# Nanobody recognition of ribonuclease P protein subunit p20

Target, human ribonuclease P protein subunit p20: MAENREPRGAVEAELDPVEYTLRKRLPSRLPRRPNDIYVNMKTDFKAQLARCQKLLDGGARGQNACSEIYIHGLGLAINRAINIALQLQAGSFGSLQVAANTSTVELVDELEPETDTREPLTRIRNNSAIHIRVFRVTPK

Starting nanobody binder, numbered sequentially along the chain: EVQLVESGGGLVQPGGSLTLSCAASGFTDELLSMAWYRQAPGKKRELVAGVTFGGGAVYMDSVKGRFTISRDNAKNSVYLQMNSLRAEDTAVYYCAAPPLGVEPPPLWYWGQGTLVTVSS

Predicted starting complex, target first:
Amino acid sequence: MAENREPRGAVEAELDPVEYTLRKRLPSRLPRRPNDIYVNMKTDFKAQLARCQKLLDGGARGQNACSEIYIHGLGLAINRAINIALQLQAGSFGSLQVAANTSTVELVDELEPETDTREPLTRIRNNSAIHIRVFRVTPK
Amino acid sequence: EVQLVESGGGLVQPGGSLTLSCAASGFTDELLSMAWYRQAPGKKRELVAGVTFGGGAVYMDSVKGRFTISRDNAKNSVYLQMNSLRAEDTAVYYCAAPPLGVEPPPLWYWGQGTLVTVSS
Repeated sequence: MAENREPRGAVEAELDPVEYTLRKRLPSRLPRRPNDIYVNMKTDFKAQLARCQKLLDGGARGQNACSEIYIHGLGLAINRAINIALQLQAGSFGSLQVAANTSTVELVDELEPETDTREPLTRIRNNSAIHIRVFRVTPK
Repeated sequence: EVQLVESGGGLVQPGGSLTLSCAASGFTDELLSMAWYRQAPGKKRELVAGVTFGGGAVYMDSVKGRFTISRDNAKNSVYLQMNSLRAEDTAVYYCAAPPLGVEPPPLWYWGQGTLVTVSS
């Protein structure tokens, strides 16, 4: 046994789904810049794509256009993040490039007991993530 | 069913002008990016100009300053204004749209093409 990774907040408590309700998921320490887009599976795909394209195009005459954006996908959203990035690249006709990196993100869950006889728990779990830089090819 | 239909090709003298049009049907939203490609006899198909749904445009170097791509989102149409035409612009011009949606594999949509001949 060489690995010493262990969950925080999981003490003698039993994790019986009938006895616990997920109260909330604590936010990760992921980037929150204006050009960071976190893809989710609940929002319409085309709406997320349009948001990314608007950031890259900017306003009228390109005012406030981002030279780059970062598209982040966690878990099930990874494939969607890839699809958005590739559609932006395809729709840019060679003016955008993509570069992807992966990571493991720690998510923190708070587990609220269904009865007052148990202590609340904090669960730490890992999730796979992709971070895709979509950037304008510099002037030529 | 998605369809792209080109029009406006023809025979023109060097230095002349043409406007190509492409009407898209079967698309249900305004996220359509569109492009013109061309293929001369014995050559590979090449990008001429492209426009995003937000109006960003790119051009191949040999047509910059001579060709202008524009779009009309209300008509789901894209236009290529070609000025100062040269013999080397002779080709079949194709309207194209990159894939929309989440489902792989992504498939580009292509029109049937319209012939432009620049000859004296």

All structures and binding effects described here are computed predictions, and none has been measured.

Round 1. The binder takes three swaps: aspartate 29 to isoleucine, glycine 54 to histidine and valine 102 to tyrosine. Together they are predicted to diminish binding greatly relative to the starting design, which remains the baseline. Originally, Asp29 forms a salt bridge with target Lys46, Gly54 grazes target Asp57, and Val102 rests on target Phe45 while its backbone hydrogen-bonds to target Asn83. The variant cannot be placed reliably, so contacts cannot explain the loss.

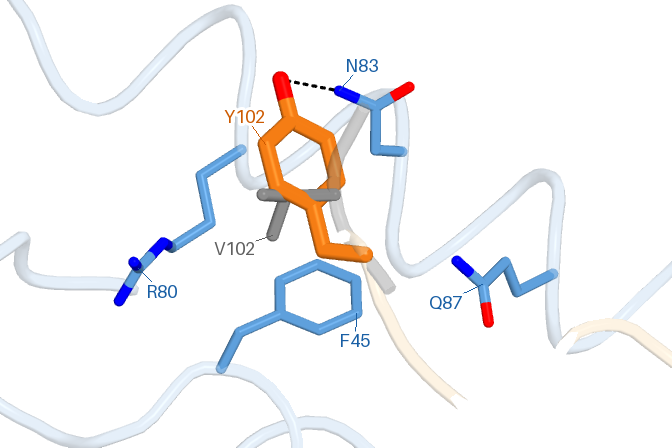
Valine 102 to tyrosine, with the old side chain in gray, the new in orange, and target Phe45, Arg80, Asn83 and Gln87 in blue. In every panel, a dashed line is a polar contact in that particular model; the discussion ignores those that don't recur across predictions.

Round 2. Binder aspartate 29 to phenylalanine is tried alone. The prediction is that it probably diminishes binding, and it is dropped. The salt bridge to target Lys46 disappears, and the ring finds no lasting partner. Binder Leu47 also leaves target Phe93, and binder Gly101 loses its backbone hydrogen bond to target Gln87, so any cost may arise away from position 29.

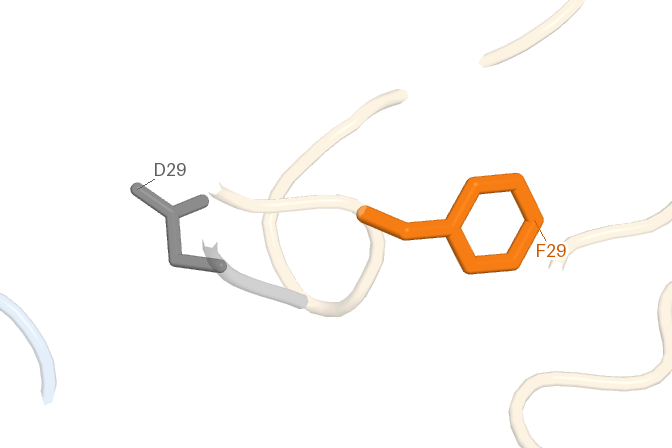
Aspartate 29 to phenylalanine, with the old binder superimposed on the new pose.

Round 3. Proline 98 to tyrosine, in the binder's CDR3 loop, is predicted to boost binding greatly. Proline lies against target Ala90 and Phe93, whereas tyrosine covers the target's helical Gln87 and Ala90. Further along the loop, Leu100 gains target Leu49 and Pro105 gains target Asn83, although binder Phe53 leaves target Ala50. Replacing the rigid proline with a larger side chain may let CDR3 settle along the helices. This variant becomes the baseline.

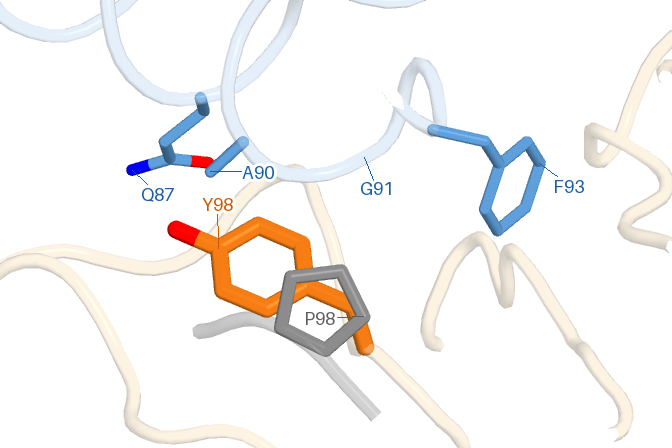
Proline 98 to tyrosine, beside target Gln87, Ala90, Gly91 and Phe93.

Round 4. Phenylalanine 53 to isoleucine, glycine 101 to isoleucine and proline 106 to leucine enter the binder together. The set is predicted to diminish binding and is not kept. Ile53 picks up target Gln53, and Ile101 preserves the backbone hydrogen bond to target Gln87. However, binder positions 98 and 106 both stop packing against Gln87. Poorer coverage of that glutamine may contribute, though no single swap can be blamed.

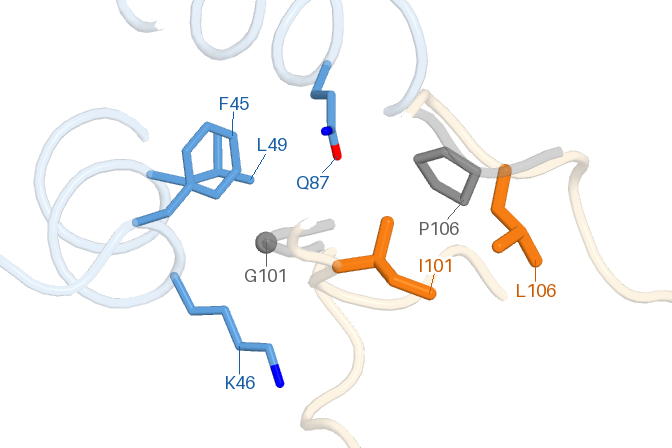
Glycine 101 to isoleucine and proline 106 to leucine, with target Phe45, Lys46, Leu49 and Gln87.

Round 5. The binder swaps are aspartate 29 to glutamate, valine 51 to aspartate and glycine 54 to arginine. Predicted binding diminishes, and the baseline stands. Arg54 leans on target Asp57 without forming a salt bridge, and the hydrogen bonds to that aspartate from binder Thr52 and the Gly54 backbone are gone. Glu29 has no stable partner, while Asp51 puts a charge near the nonpolar ring of target Phe93. The lost hydrogen bonds are one plausible cost.

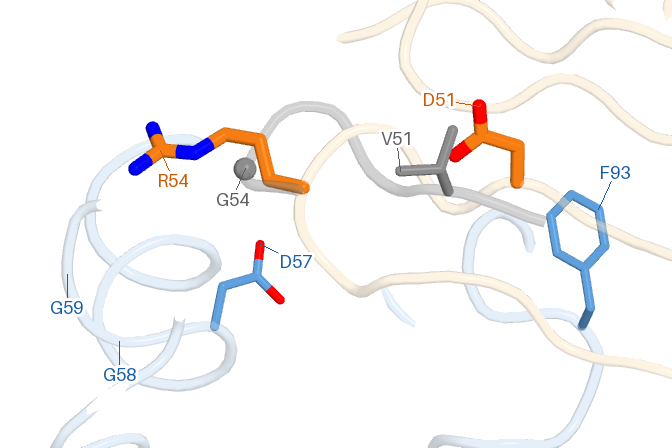
Glycine 54 to arginine and valine 51 to aspartate, with target Asp57, Gly58, Gly59 and Phe93.

Round 6. Binder serine 33 to tyrosine, valine 51 to isoleucine and valine 58 to methionine are jointly predicted to diminish binding sharply. The small Ser33 hydrogen-bonds to the backbone of target Gly91. Tyrosine bonds to the backbone of target Gln87 instead and spreads over Gln87, Ala90 and Gly91. The binder shifts, and its Thr52 and Gly54 lose their bonds to target Asp57, suggesting that the added bulk does not fit. All three swaps are discarded.

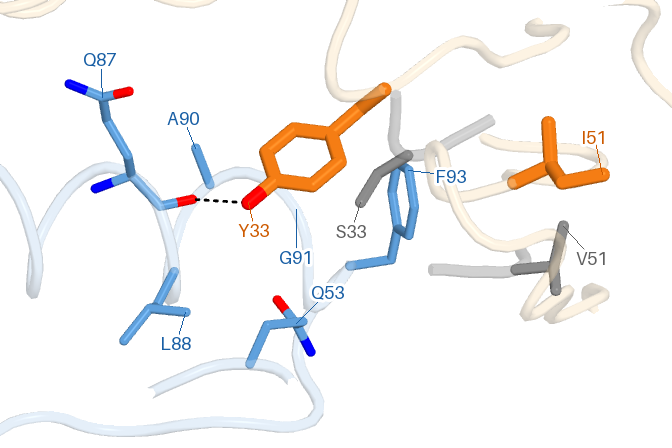
Serine 33 to tyrosine and valine 51 to isoleucine, near target Gln87, Ala90, Gly91 and Phe93.

Round 7. This round combines binder alanine 35 to tryptophan, valine 58 to isoleucine and proline 105 to tyrosine. Binding is predicted to diminish greatly, leaving the baseline unchanged. Trp35 adds target Ser92 and Tyr105 adds target Leu86, but binder Leu47 and residue 58 give up target Phe93. Binder Ser33 and Tyr98 also lose packing with target Gly91 and Gln87, respectively. The larger residues may disrupt an already snug fit around Phe93.

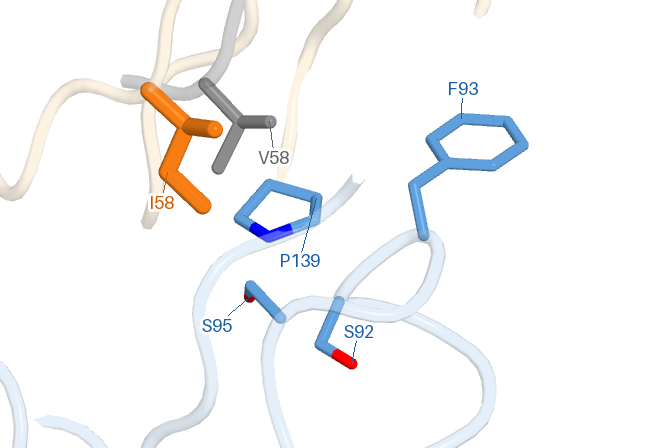
Valine 58 to isoleucine, with target Ser92, Phe93, Ser95 and Pro139.

Round 8. The binder receives threonine 52 to arginine, tyrosine 98 to serine and valine 102 to histidine. These are predicted to diminish binding by a wide margin and are set aside. Arg52 turns a hydrogen bond with target Asp57 into a salt bridge, but approaches the like charge of target Arg136. Ser98 only brushes target Gln87, where tyrosine covers both Gln87 and Ala90, while His102 keeps the backbone bond to Gln87. Repulsion and lost packing could both contribute.

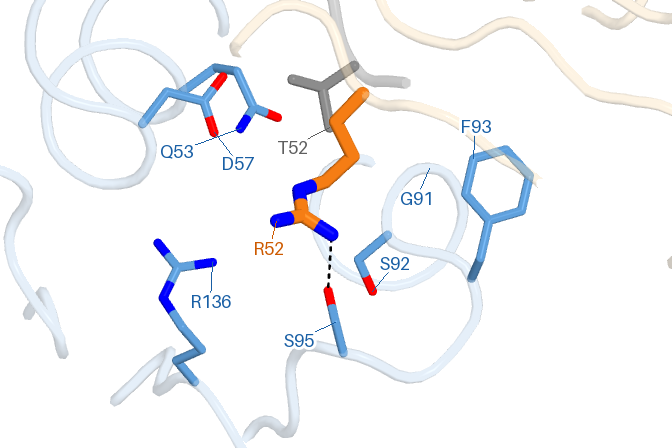
Threonine 52 to arginine, among target Asp57, Ser92, Phe93, Ser95 and Arg136.

Round 9. Leucine 31 to tryptophan, in the binder's CDR1, is predicted to diminish binding. The indole keeps leucine's contacts with target Lys46 and Ala50 and adds Leu49. Yet binder Thr52 now lies against target Ser92 and Phe93, and neither it nor Gly54 hydrogen-bonds to target Asp57. Extra local packing seems to come at the expense of the neighboring loop's polar contacts. Leucine stays.

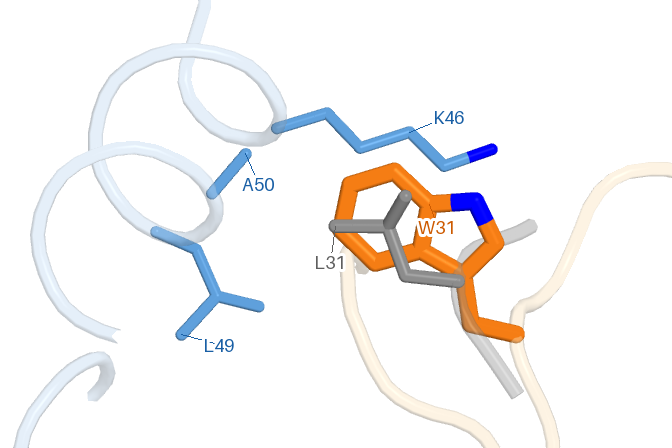
Leucine 31 to tryptophan, beside target Lys46, Leu49 and Ala50.

Round 10. With binder glycine 50 to valine, predicted binding diminishes. Valine presses against target Phe93, which glycine hardly reaches, but binder Val58 loses its own contact with that ring. Also lost are the bond from binder Gly54 to target Asp57 and the salt bridge from binder Glu103 to target Arg80. Glycine may serve by leaving room for Phe93, and it is retained.

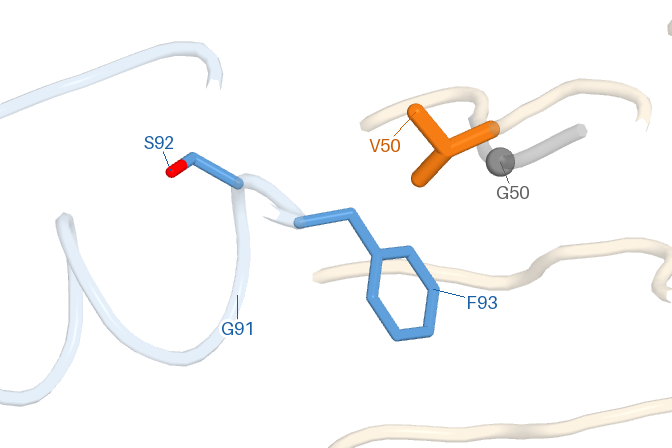
Glycine 50 to valine, with target Gly91, Ser92 and Phe93.

Round 11. Three swaps fall in the binder's CDR3: tyrosine 98 to leucine, valine 102 to aspartate and glutamate 103 to glycine. They are predicted to boost binding slightly and form the new baseline. Leu98 keeps target Ala90 but releases Gln87, which binder Leu32 now contacts. The backbone hydrogen bond to Gln87 passes from binder position 102 to Gly103, and Asp102 makes only glancing contacts. Glu103's packing on target Phe45 and salt bridge to target Arg80 are lost. A more flexible loop may compensate, but the credit cannot be divided.

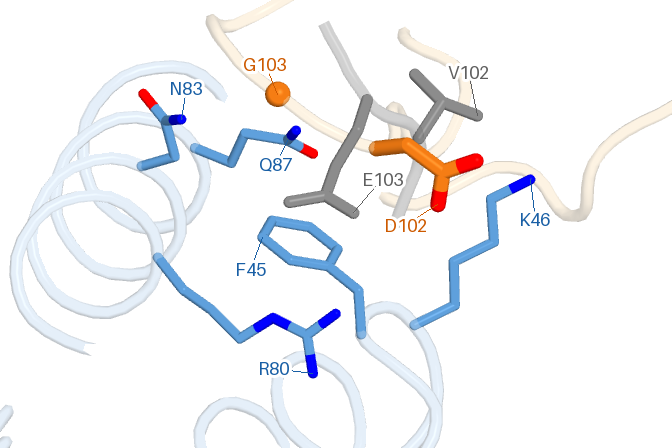
Glutamate 103 to glycine and valine 102 to aspartate, with target Phe45, Lys46, Arg80, Asn83 and Gln87.

Round 12. Binder aspartate 102 to glutamate is predicted to diminish binding slightly. The longer side chain reaches target Phe45 and forms a salt bridge with target Arg80. Meanwhile, binder Glu30 replaces Asp29 as the partner of target Lys46, and binder Leu32 leaves target Gln53. These exchanges do not clearly explain the small loss. Aspartate remains in the baseline.

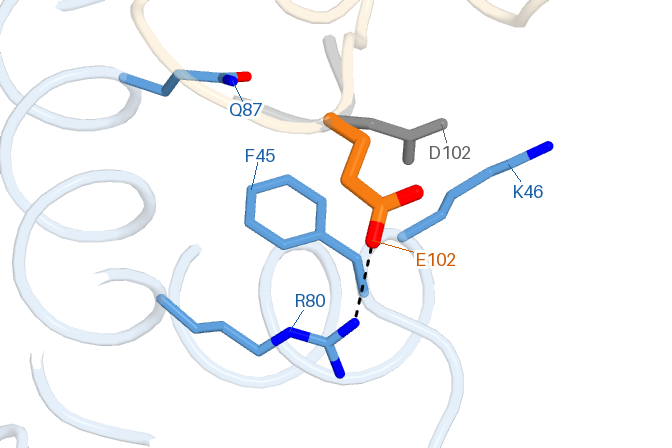
Aspartate 102 to glutamate, near target Phe45, Lys46, Arg80 and Gln87.

Round 13. Changing binder aspartate 29 to glutamine leaves predicted binding about the same, and the swap is not adopted. The neutral amide has no persistent target contact, so the salt bridge to target Lys46 is lost. Binder Glu30 pairs with the lysine instead, which may explain why the charge at position 29 is dispensable here.

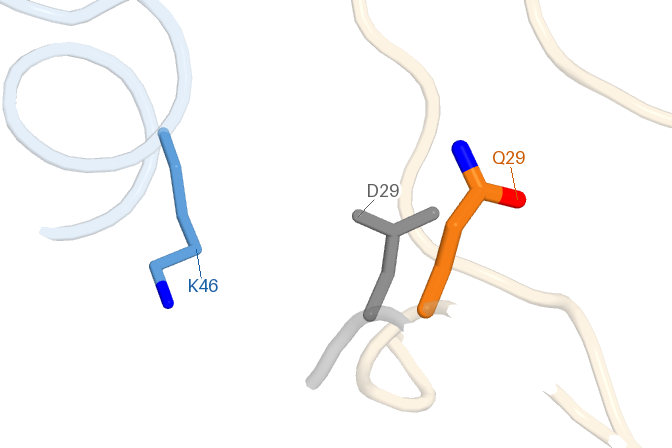
Aspartate 29 to glutamine, with target Lys46.

Round 14. Leucine 100 to isoleucine, in the binder's CDR3, is predicted to give binding a slight boost. Both isomers lie against target Lys46 and Leu49, where the lysine's hydrocarbon stem and the leucine offer a nonpolar surface. Branching closer to the backbone may improve the fit, though the unchanged contacts leave the reason open. Ile100 joins the baseline.

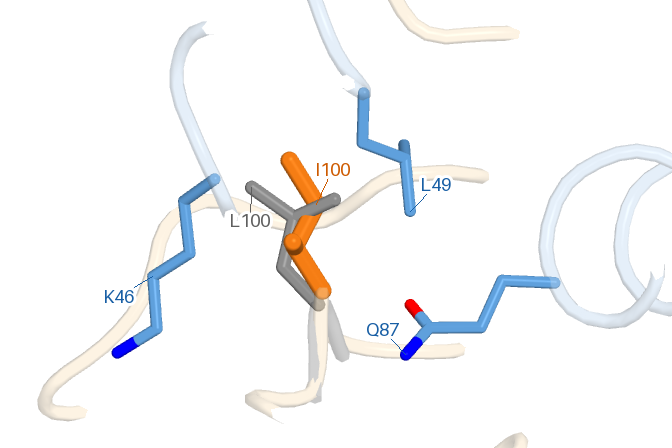
Leucine 100 to isoleucine, beside target Lys46, Leu49 and Gln87.

Round 15. Binder aspartate 29 to glutamine is tried on this updated baseline. It is predicted to make little difference to binding, and aspartate stays. This time glutamine remains against target Lys46, replacing the salt bridge with a hydrogen bond. A neutral polar side chain appears to serve about as well as the acid.

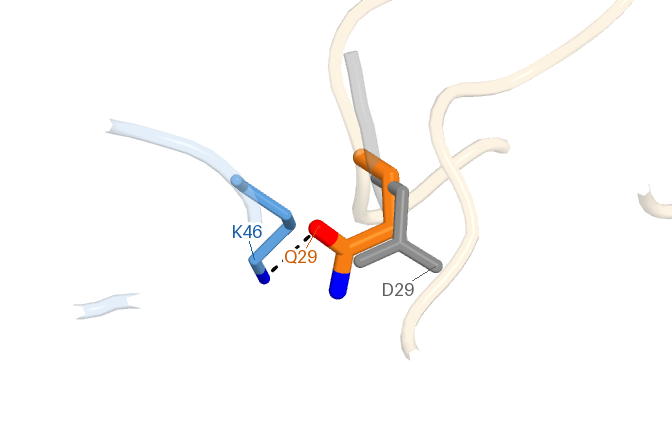
Aspartate 29 to glutamine, shown beside target Lys46.

Round 16. The swap is binder proline 104 to serine, and binding is predicted to diminish. Proline only skims target Asn83 and Gln87, whereas serine makes a backbone hydrogen bond to Gln87. Binder Gly103 switches its bond from Gln87 to Asn83, and binder Leu32 and Pro105 lose target Gln87 and Leu86, respectively. Proline, which is kept, may matter more for loop shape than for direct contact.

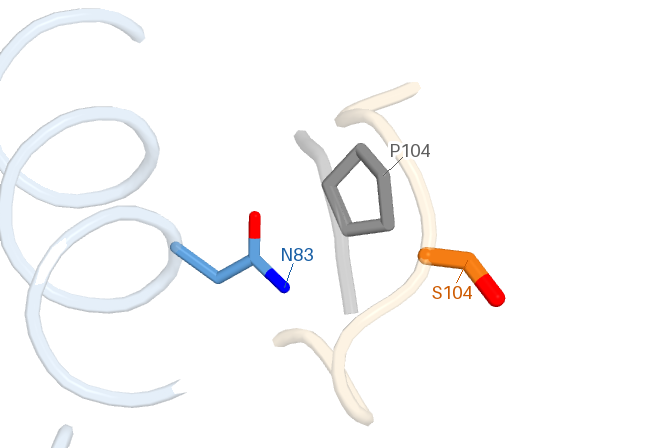
Proline 104 to serine, with target Asn83.

Round 17. Phenylalanine 53 to tyrosine, in the binder's CDR2, leaves predicted binding essentially unchanged. Either ring rests on target Lys54, and tyrosine also reaches target Ala50. The added hydroxyl gains no hydrogen bond to the target, which may be why it brings no clear benefit. The baseline keeps phenylalanine.

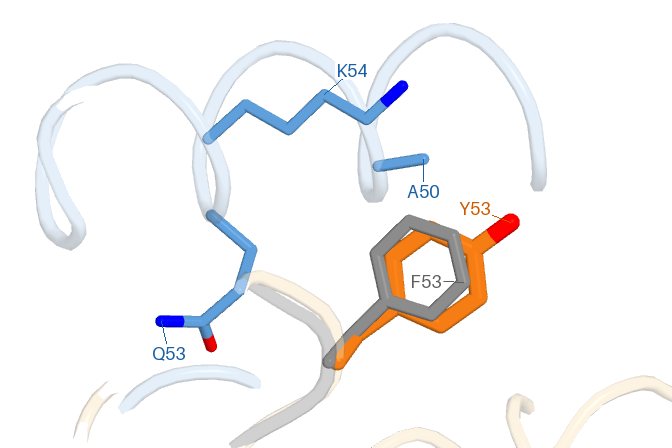
Phenylalanine 53 to tyrosine, near target Ala50, Gln53 and Lys54.

The best design is that of round 14, which carries proline 98 to leucine, leucine 100 to isoleucine, valine 102 to aspartate and glutamate 103 to glycine. Together these are predicted to boost binding greatly over the start, with a confidently modelled interface.

Final nanobody: EVQLVESGGGLVQPGGSLTLSCAASGFTDELLSMAWYRQAPGKKRELVAGVTFGGGAVYMDSVKGRFTISRDNAKNSVYLQMNSLRAEDTAVYYCAALPIGDGPPPLWYWGQGTLVTVSS

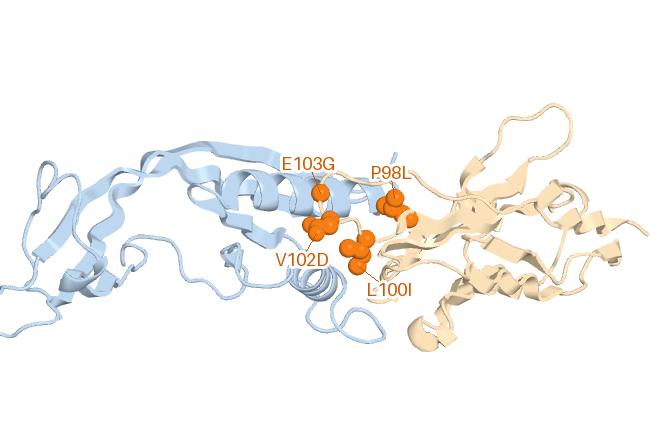
The final complex, with the target in pale blue, the binder in pale orange and the side chains that differ from the start as orange spheres.

Against this target, the predictions favor a CDR3 that lies closely along the helices. At binder position 98, a sizeable side chain, tyrosine or leucine, covers target Ala90, and isoleucine at 100 has a small edge over leucine against target Lys46 and Leu49. Binder Gly101 and Gly103 offer backbone hydrogen bonds to target Gln87, with Pro105 and Pro106 packed against it and Pro104 apparently shaping the loop.

Elsewhere, they favor cradling target Phe93 with the binder's small Ser33, Ala35 and Gly50 and its hydrophobic Leu47, Val58 and Trp108, while binder Thr52 and Gly54 hydrogen-bond to target Asp57. Binder position 29 accepts aspartate or glutamine, and position 53 phenylalanine or tyrosine. The predictions discourage added bulk around target Gly91 and Phe93, tryptophan at binder position 31 and serine at 104. Variants that gain a salt bridge or extra packing often lose predicted binding when established contacts are displaced.